Scientist: This site on a SnoaL-like domain-containing protein from Pseudomonadota mixes aromatic rings with polar side chains and exposed backbone. How does a binder cover the oily parts without stranding polar groups away from water?

The target is MFKAKHVKPDAIKLSALAGAIALATAITGPTPAYPSPEAQLQMLVDREEIGQVIVNYGLAFDMQDWVLHRSVFTDEIEMDFSASIGDGLVTMQADDWVSAVQPFFANLEGTQHIAMPLIIEIDGDEAYVRSLLNASHHLPNTCGGAVQTMVGYYDNWLVRTEHGWKIRKMIQHITWNEGNWYVFEKAAGISQ

The starting minibinder, of 63 residues, is HPIDINKMTAEEFKELLKELMSKGKELKAKSKSENSEKARKLAGAIFIFIFFMYGTYQANERR

Folding the sequences together gives this model.
């Protein structure tokens, strides 16, 4: 009666990881040191905090919590309006951004921002995030349906500060808007 | 007369953008010269509307 041999699964997984690291060394020159357990833990903590900052950006609109909304930004931020303002980057104070969005969103009956961070890349005290966004805006009106939904994604650049990770630059990419555009016109005070 | 962002021609978009930018500048100037909170709020809301309008129009051009 022949016994089947046992293969240790952990040895197989470890050798595959070692092989991936060795290949990177062969291609790019000297291998960076394998991260310490402390560095790995810091990376996981940073990813969690960065993800929460991205979620809080949209959650603040839904709660109409302008203190929370302000808290996600550095004092000075870059917003990319490249399609609308020439080279696109506009430097502004975060307080000015919050002052602009507050009256628009206060005129809406409600919103829901569903944000999903998909890509988080951390390089020391800087980070980049690409996240999906689905944002519905509700405002009953005389010209059609009460909902306008914005569908798109964000690119965000963050920096680590003494008060945590903060957004310093944001690009909003709209894929489409769907529903009743008049919701935005009414919220802006352009039409009744 | 609601705006139909999905059926707007490039010429119509440029004219609307120009009109809204002019109105926003006027309201911003009024907010400063008259210390008007109402004018400040309207200028801010128009800025946000322009931001959404331009992004949506550009997305429509890609399709």
């Amino acid at each position: 009666m022949f016994k089947a041999k046992h293969v240790k699964p952990d040895a197989i997984k470890l050798s595959a990881l070692a092989g991936a690291i060795a290949l990177a060394t062969a291609i790019t020159g000297p291998t960076p040191a394998y991260p310490s357990p402390e560095a790995q833990l810091q990376m996981l903590v940073d990813r969690e905090e960065i993800g929460q900052v991205i979620v809080n950006y949209g959650l603040a609109f839904d709660m109409q919590d302008w203190v929370l909304h302000r808290s996600v930004f550095t004092d000075e931020i870059e917003m990319d309006f490249s399609a609308s303002i020439g080279d696109g980057l506009v430097t502004m104070q975060a307080d000015d951004w919050v002052s602009a969005v507050q009256p628009f969103f206060a005129n809406l009956e409600g919103t829901q921002h569903i944000a999903m961070p998909l890509i988080i890349e951390i390089d020391g005290d800087e980070a980049y995030v690409r996240s999906l966004l689905n944002a519905s805006h509700h405002l009953p009106n005389t010209c059609g349906g009460a909902v306008q939904t914005m569908v798109g994604y964000y690119d965000n650049w963050l920096v680590r500060t003494e008060h945590g990770w903060k957004i310093r630059k944001m690009i909003q990419h709209i894929t489409w808007n769907e529903g009743n555009w008049y919701v935005f016109e009414k919220a802006a005070g352009i039409s009744q | 007369h609601p705006i139909d962002i999905n059926k707007m021609t490039a010429e119509e978009f440029k004219e609307l953008l120009k009109e809204l930018m002019s109105k926003g500048k006027e309201l911003k100037a009024k907010s400063k010269s008259e210390n008007s909170e109402k004018a400040r709020k309207l200028a801010g809301a128009i800025f946000i509307f322009i931001f959404f309008m331009y992004g949506t129009y550009q997305a429509n051009e890609r399709r």

Colleague: Every structure and outcome here is a prediction, with no measurement behind it. The binder's second helix lies against target residues including Phe81, Phe104, Trp181 and Phe184, while its N-terminal loop reaches Trp181 and Glu185. Each variant carries swaps in the binder and is compared with the reference, the best design so far.

Scientist: What does R40T+F51A+F52V do?

Colleague: It is predicted to impair binding severely. In the reference, binder Arg40 hydrogen-bonds to the target's Ser99 backbone, Phe51 rests on target Phe81 and Gln172, and Phe52 sits among target Phe104, Phe105, Met150 and Phe184. The variant has no reliable placement, and the swaps share suspicion.

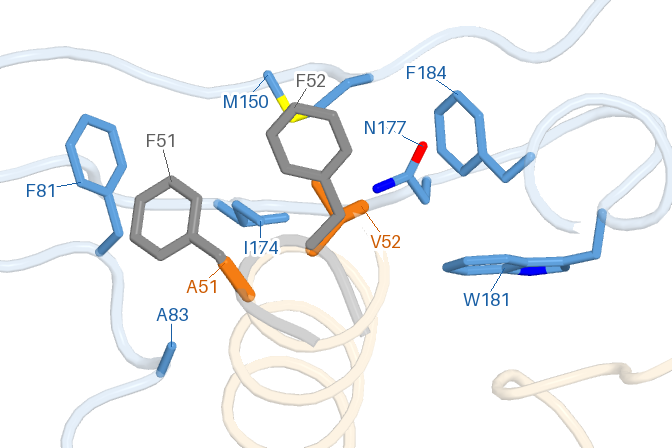
F51A+F52V near target Phe81, Met150 and Phe184, with old side chains gray, new ones orange and target residues blue. Here and below, any dashes link polar atoms that lie close in one sampled model; the description keeps to bonds found in a majority of the models.

Scientist: And F49N+F51I+Q58N?

Colleague: It underperforms badly in silico, with no convincing complex. Binder Phe49 normally spans target Trp181, Phe184, Glu185, Ala188 and Ile190, whereas binder Gln58 only grazes target Ala83. Losing that broad coverage is a plausible cause, though Phe51 changes too.

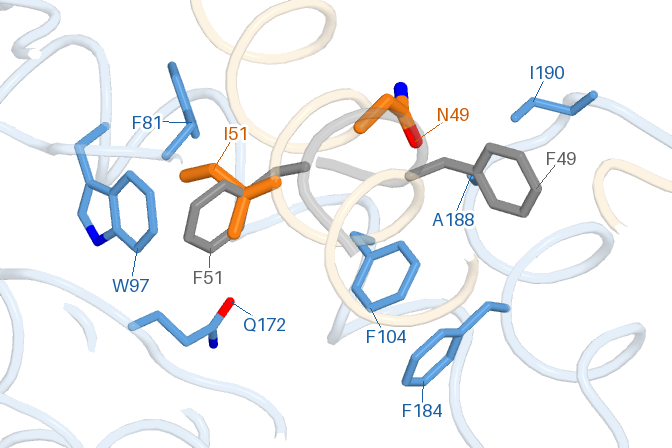
F49N+F51I beside target Phe81, Phe184 and Ile190.

Scientist: What about F51S alone?

Colleague: The modelled interface improves, making this the reference. Ser51 only brushes target Phe81 and Ser82, but binder Ile48 and Phe52 now meet Phe81, and binder Tyr54 reaches target Ile85. Ile48 leaves target Trp97 and Ala100. Removing the ring may let its neighbours settle better.

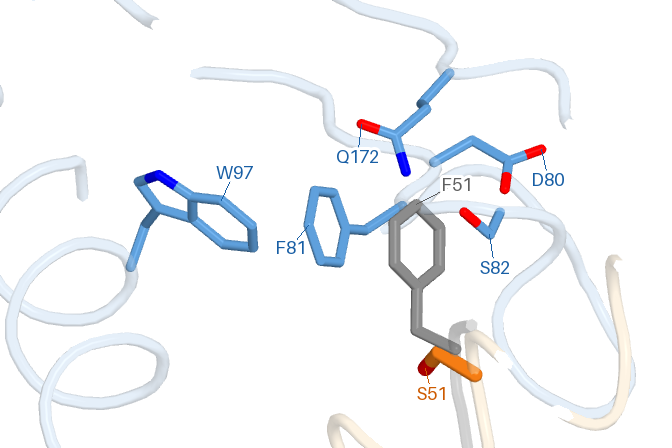
F51S beside target Phe81, Ser82 and Gln172.

Scientist: How does P2Y+A45V+S51T fare?

Colleague: The predicted effect is strongly negative, and the binder's placement becomes uncertain. Its Ala45 fits against target Pro103, Phe104 and Ala188, where branched valine might be too bulky. Replacing Ser51, or Pro2 beside target Cys143 and Tyr182, could also contribute.

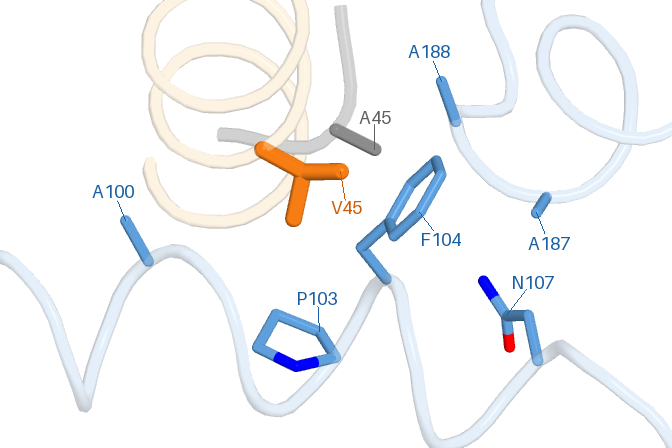
A45V among target Pro103, Phe104 and Ala188.

Scientist: And F49N by itself?

Colleague: It is predicted to impair binding greatly, leaving no dependable arrangement. This isolates binder Phe49: a short polar amide presumably cannot cover the hydrophobic surface around target Trp181, Phe184 and Ile190.

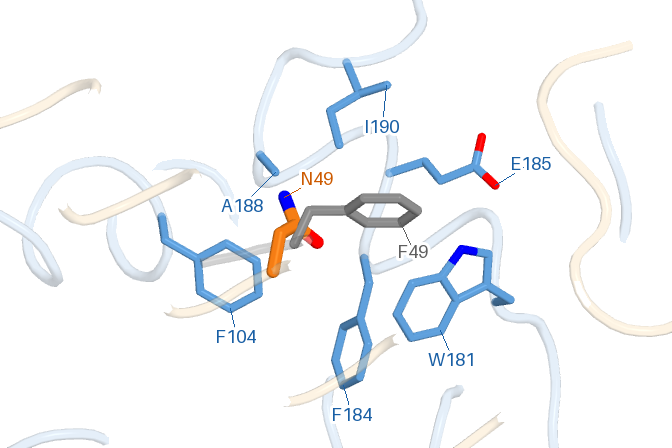
F49N facing target Trp181, Phe184 and Ile190.

Scientist: What happens with I48F?

Colleague: The modelled interface deteriorates sharply. Binder Ile48 nestles against target Phe81, Val101 and Phe104, but with phenylalanine no credible complex emerges. The ring may lack room in these surroundings, with binder Phe52 a helical turn away.

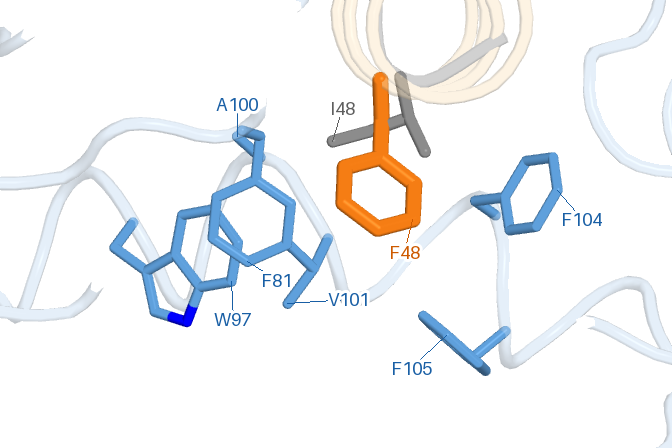
I48F near target Phe81, Val101 and Phe104.

Scientist: And I5V+I48F+F52Q?

Colleague: That outperforms the reference in silico and replaces it. Binder Phe48 keeps isoleucine's partners and adds target Phe105. Binder Gln52 gives up much of the old ring's packing, but stays against target Phe184 and hydrogen-bonds to Gln172 and Asn177. Val5, like Ile5, touches target Trp181. Glutamine plausibly makes room for Phe48 while satisfying polar groups, although no single swap can take credit.

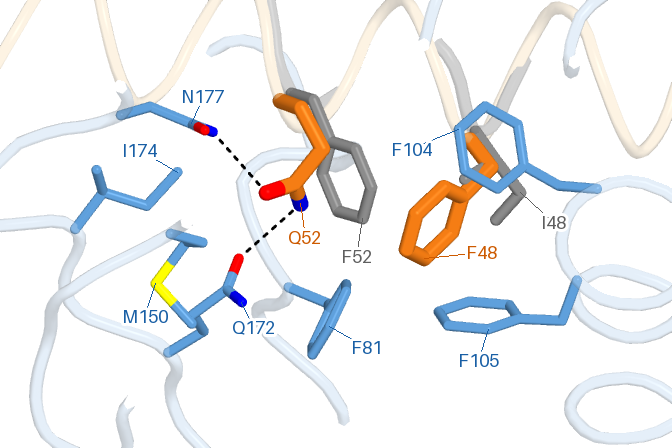
I48F+F52Q with target Phe104, Phe105, Gln172 and Asn177.

Scientist: What does Q52A do?

Colleague: Its predicted effect is large and negative, with no trustworthy placement. Alanine cannot make glutamine's hydrogen bonds to target Gln172 and Asn177, suggesting that making room is not enough.

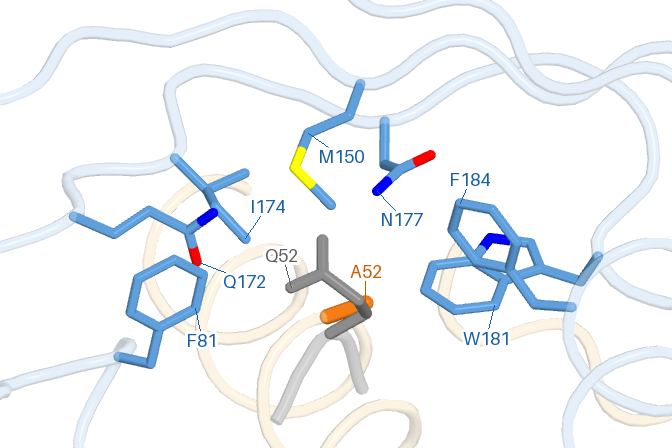
Q52A near target Gln172, Asn177 and Phe184.

Scientist: What about D4F, in the binder's loop?

Colleague: It underperforms heavily in silico. Asp4 skims target Trp181, while phenylalanine finds no lasting partner. Hydrogen bonds from binder Arg40 to target Ser99 and binder Gln52 to target Asn177 disappear. The local contacts do not explain those distant losses.

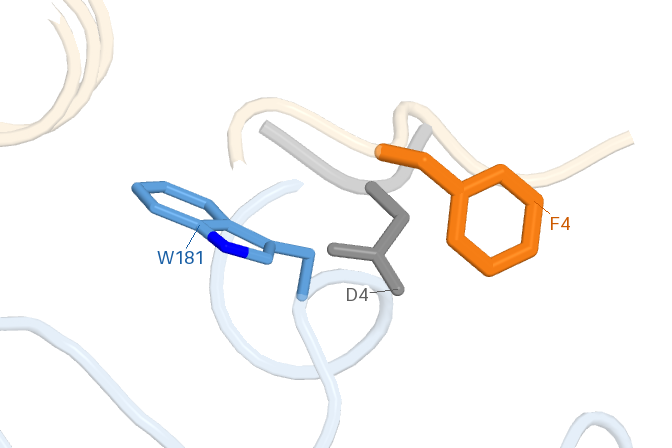
D4F beside target Trp181.

Scientist: And P2I+F49Y+R62Y?

Colleague: The modelled interface deteriorates greatly. Binder Tyr49 retains phenylalanine's packing and even hydrogen-bonds to target Trp181. However, Ile2 loses proline's light contacts, Tyr62 loses arginine's bond to the target's Ile174 backbone, and Gln52 no longer bonds to target Asn177. A new hydrogen bond need not mean a net gain.

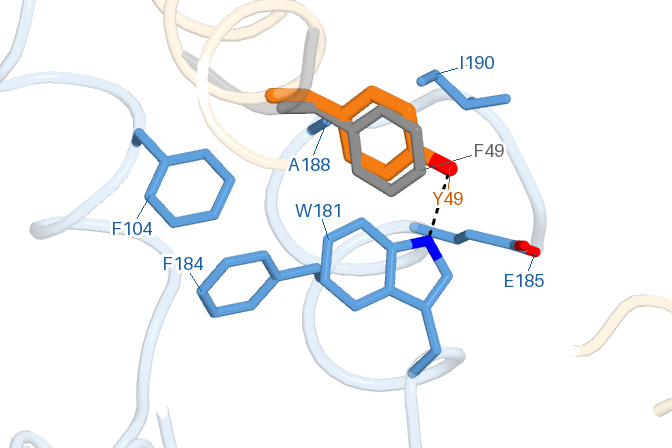
F49Y against target Trp181, Phe184 and Glu185.

Scientist: How about H1S+L16T+G44A?

Colleague: It is predicted to improve binding and becomes the reference. Binder Gly44 scarcely reaches target Ala100, whereas Ala44 rests on both Ala100 and Pro103. Neither Ser1 nor Thr16 of the binder holds a target contact. Alanine's added methyl and preference for helices offer a likely, though unisolated, explanation.

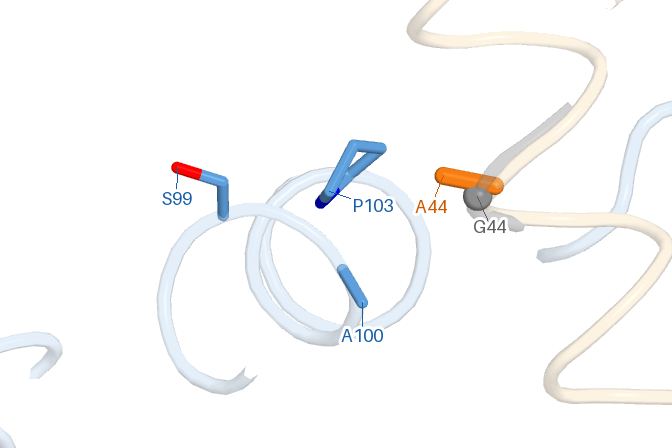
G44A beside target Ala100 and Pro103.

Scientist: What comes of V5M+K41Y+F49L?

Colleague: A strongly negative predicted effect, without a convincing complex. In the reference, Val5 touches target Trp181 and Lys41 lies on target Pro103. Leucine at binder position 49 remains hydrophobic but may not match the ring's reach; the other swaps could matter too.

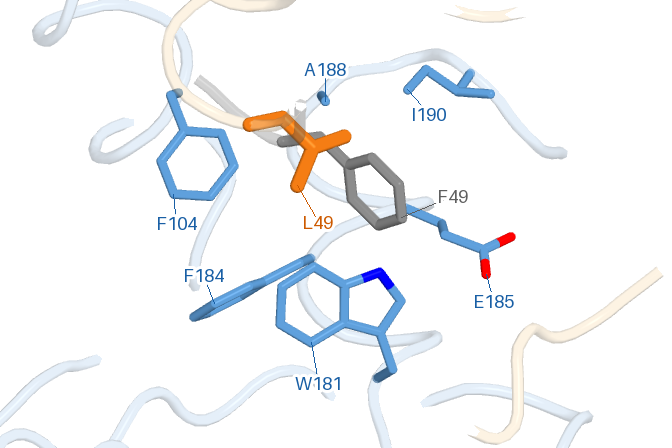
F49L near target Trp181, Phe184 and Ile190.

Scientist: And I3T+L42N+F47L?

Colleague: In silico, it underperforms by a wide margin. Binder Ile3 lies against target Glu185 and bonds to it through the backbone, while Thr3 hardly reaches it. Asn42 loses leucine's faint touch on target Ala188, and position 47 has no stable target partner either way. Binder Arg40's hydrogen bond also goes. A loosened loop may be partly responsible.

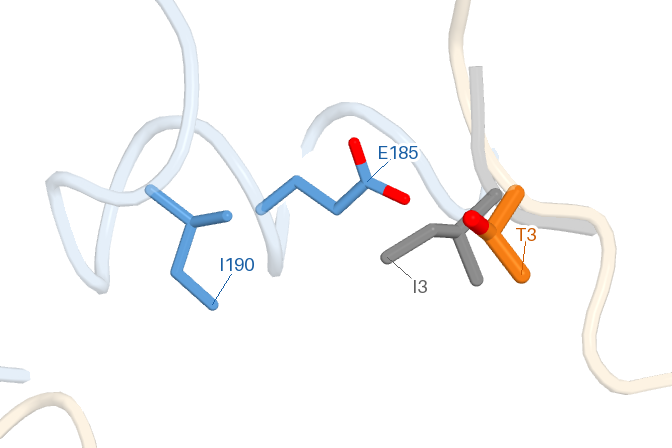
I3T with target Glu185 and Ile190.

Scientist: What does F49V+Y54M+G55Q give?

Colleague: The modelled interface deteriorates drastically, leaving the binder's position unresolved. It loses the Phe49 ring and the Tyr54 ring against target Ile85, and gains bulk where Gly55 approaches target Ser82 and Ile174. Lost coverage and crowding are both possible.

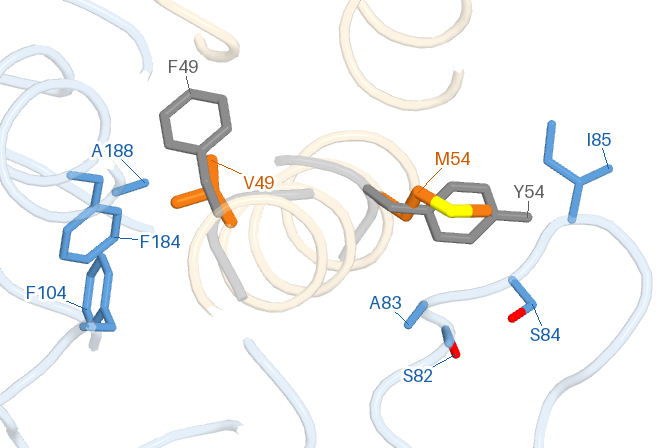
F49V+Y54M near target Ile85, Phe104 and Phe184.

Scientist: And L42Q+Y54K+E61Q?

Colleague: Predicted binding is essentially unchanged, so the reference stays. Binder Lys54 trades tyrosine's packing on target Ile85 for a salt bridge to Asp87, and binder Ile50 also leaves Ile85. Positions 42 and 61 remain peripheral. The charge pair may offset the lost packing.

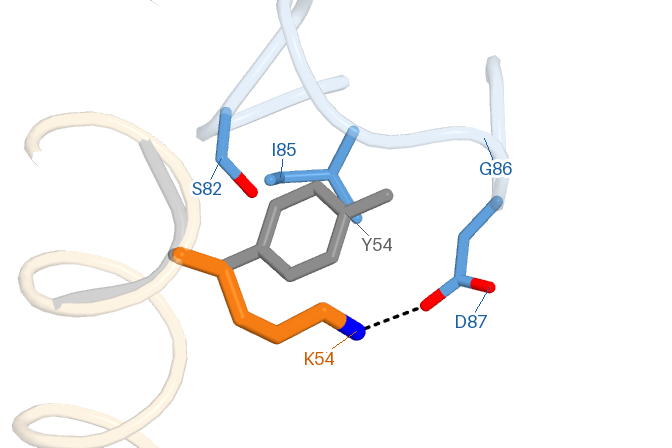
Y54K beside target Ile85 and Asp87.

Scientist: How does V5I+S51N+Q52F compare?

Colleague: It is predicted to impair binding severely. Binder Phe52 contacts target Phe81, Phe104 and Phe184 but forfeits the bonds to Gln172 and Asn177. Ile5 still meets target Trp181, Asn51 makes only glancing contacts, and binder Asn6 and Arg40 lose their bonds to the target backbone. This fits the idea that rings at both 48 and 52 combine poorly.

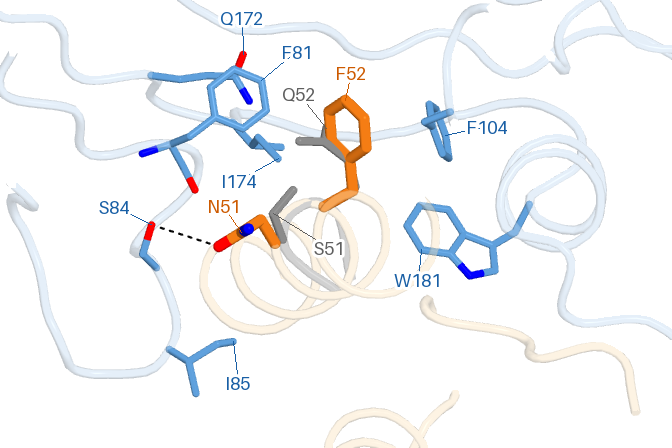
S51N+Q52F among target Phe81, Phe104 and Gln172.

Scientist: What about A44Q+Y54R+R62Y?

Colleague: The predicted effect is negative. Binder Gln44 keeps alanine's partners, Arg54 exchanges target Ile85 for packing and a backbone hydrogen bond at Ala83, and Tyr62 loses a light touch on target Ile174. Binder Arg40's bond and Ile50's packing also vanish, perhaps outweighing the gains.

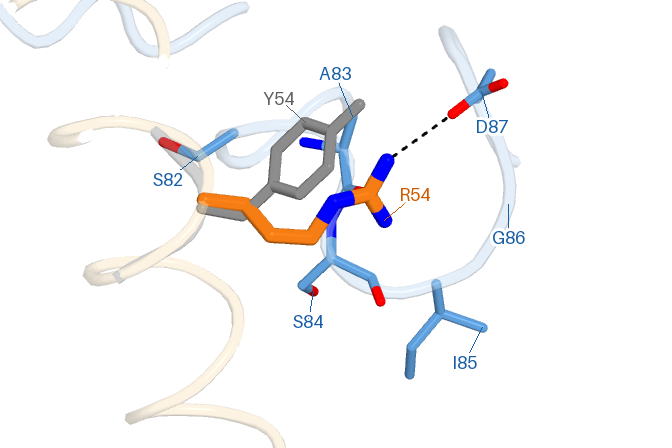
Y54R near target Ala83, Ile85 and Asp87.

Scientist: Which design is best overall?

Colleague: The one carrying F51S, I5V+I48F+F52Q and H1S+L16T+G44A. It far outperforms the start in silico, with a confidently predicted interface.

Its sequence is SPIDVNKMTAEEFKETLKELMSKGKELKAKSKSENSEKARKLAAAIFFFISQMYGTYQANERR

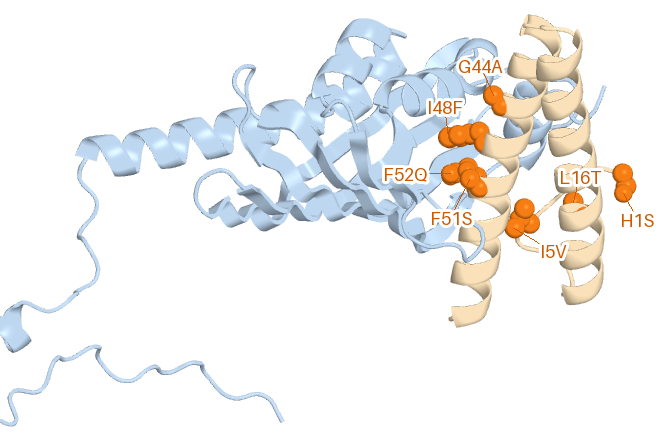
The final complex, with the target pale blue, the binder pale orange and side chains that differ from the start as orange spheres.

Scientist: So what does this target want from a binder?

Colleague: The predictions favor a helix pairing aromatic coverage with a well-placed amide. Binder Phe49 covers the target's Trp181, Phe184 and Ile190 patch. Binder Phe48 fits among target Phe81, Val101, Phe104 and Phe105 when accompanied by Gln52, which bonds to target Gln172 and Asn177. Small residues suit binder positions 44, 45 and 51. Around that core, binder Ile3 hydrogen-bonds to target Glu185, Arg40 to target Ser99, and Asn6 and Thr56 to target Asn177, while position 54 appears to accept tyrosine or lysine.

They disfavor asparagine at binder position 49, alanine at 52, phenylalanine at 4, and phenylalanines at both 48 and 52. Every other Phe49 replacement also underperforms in silico, though always alongside other swaps, so keeping that ring is the best-supported choice.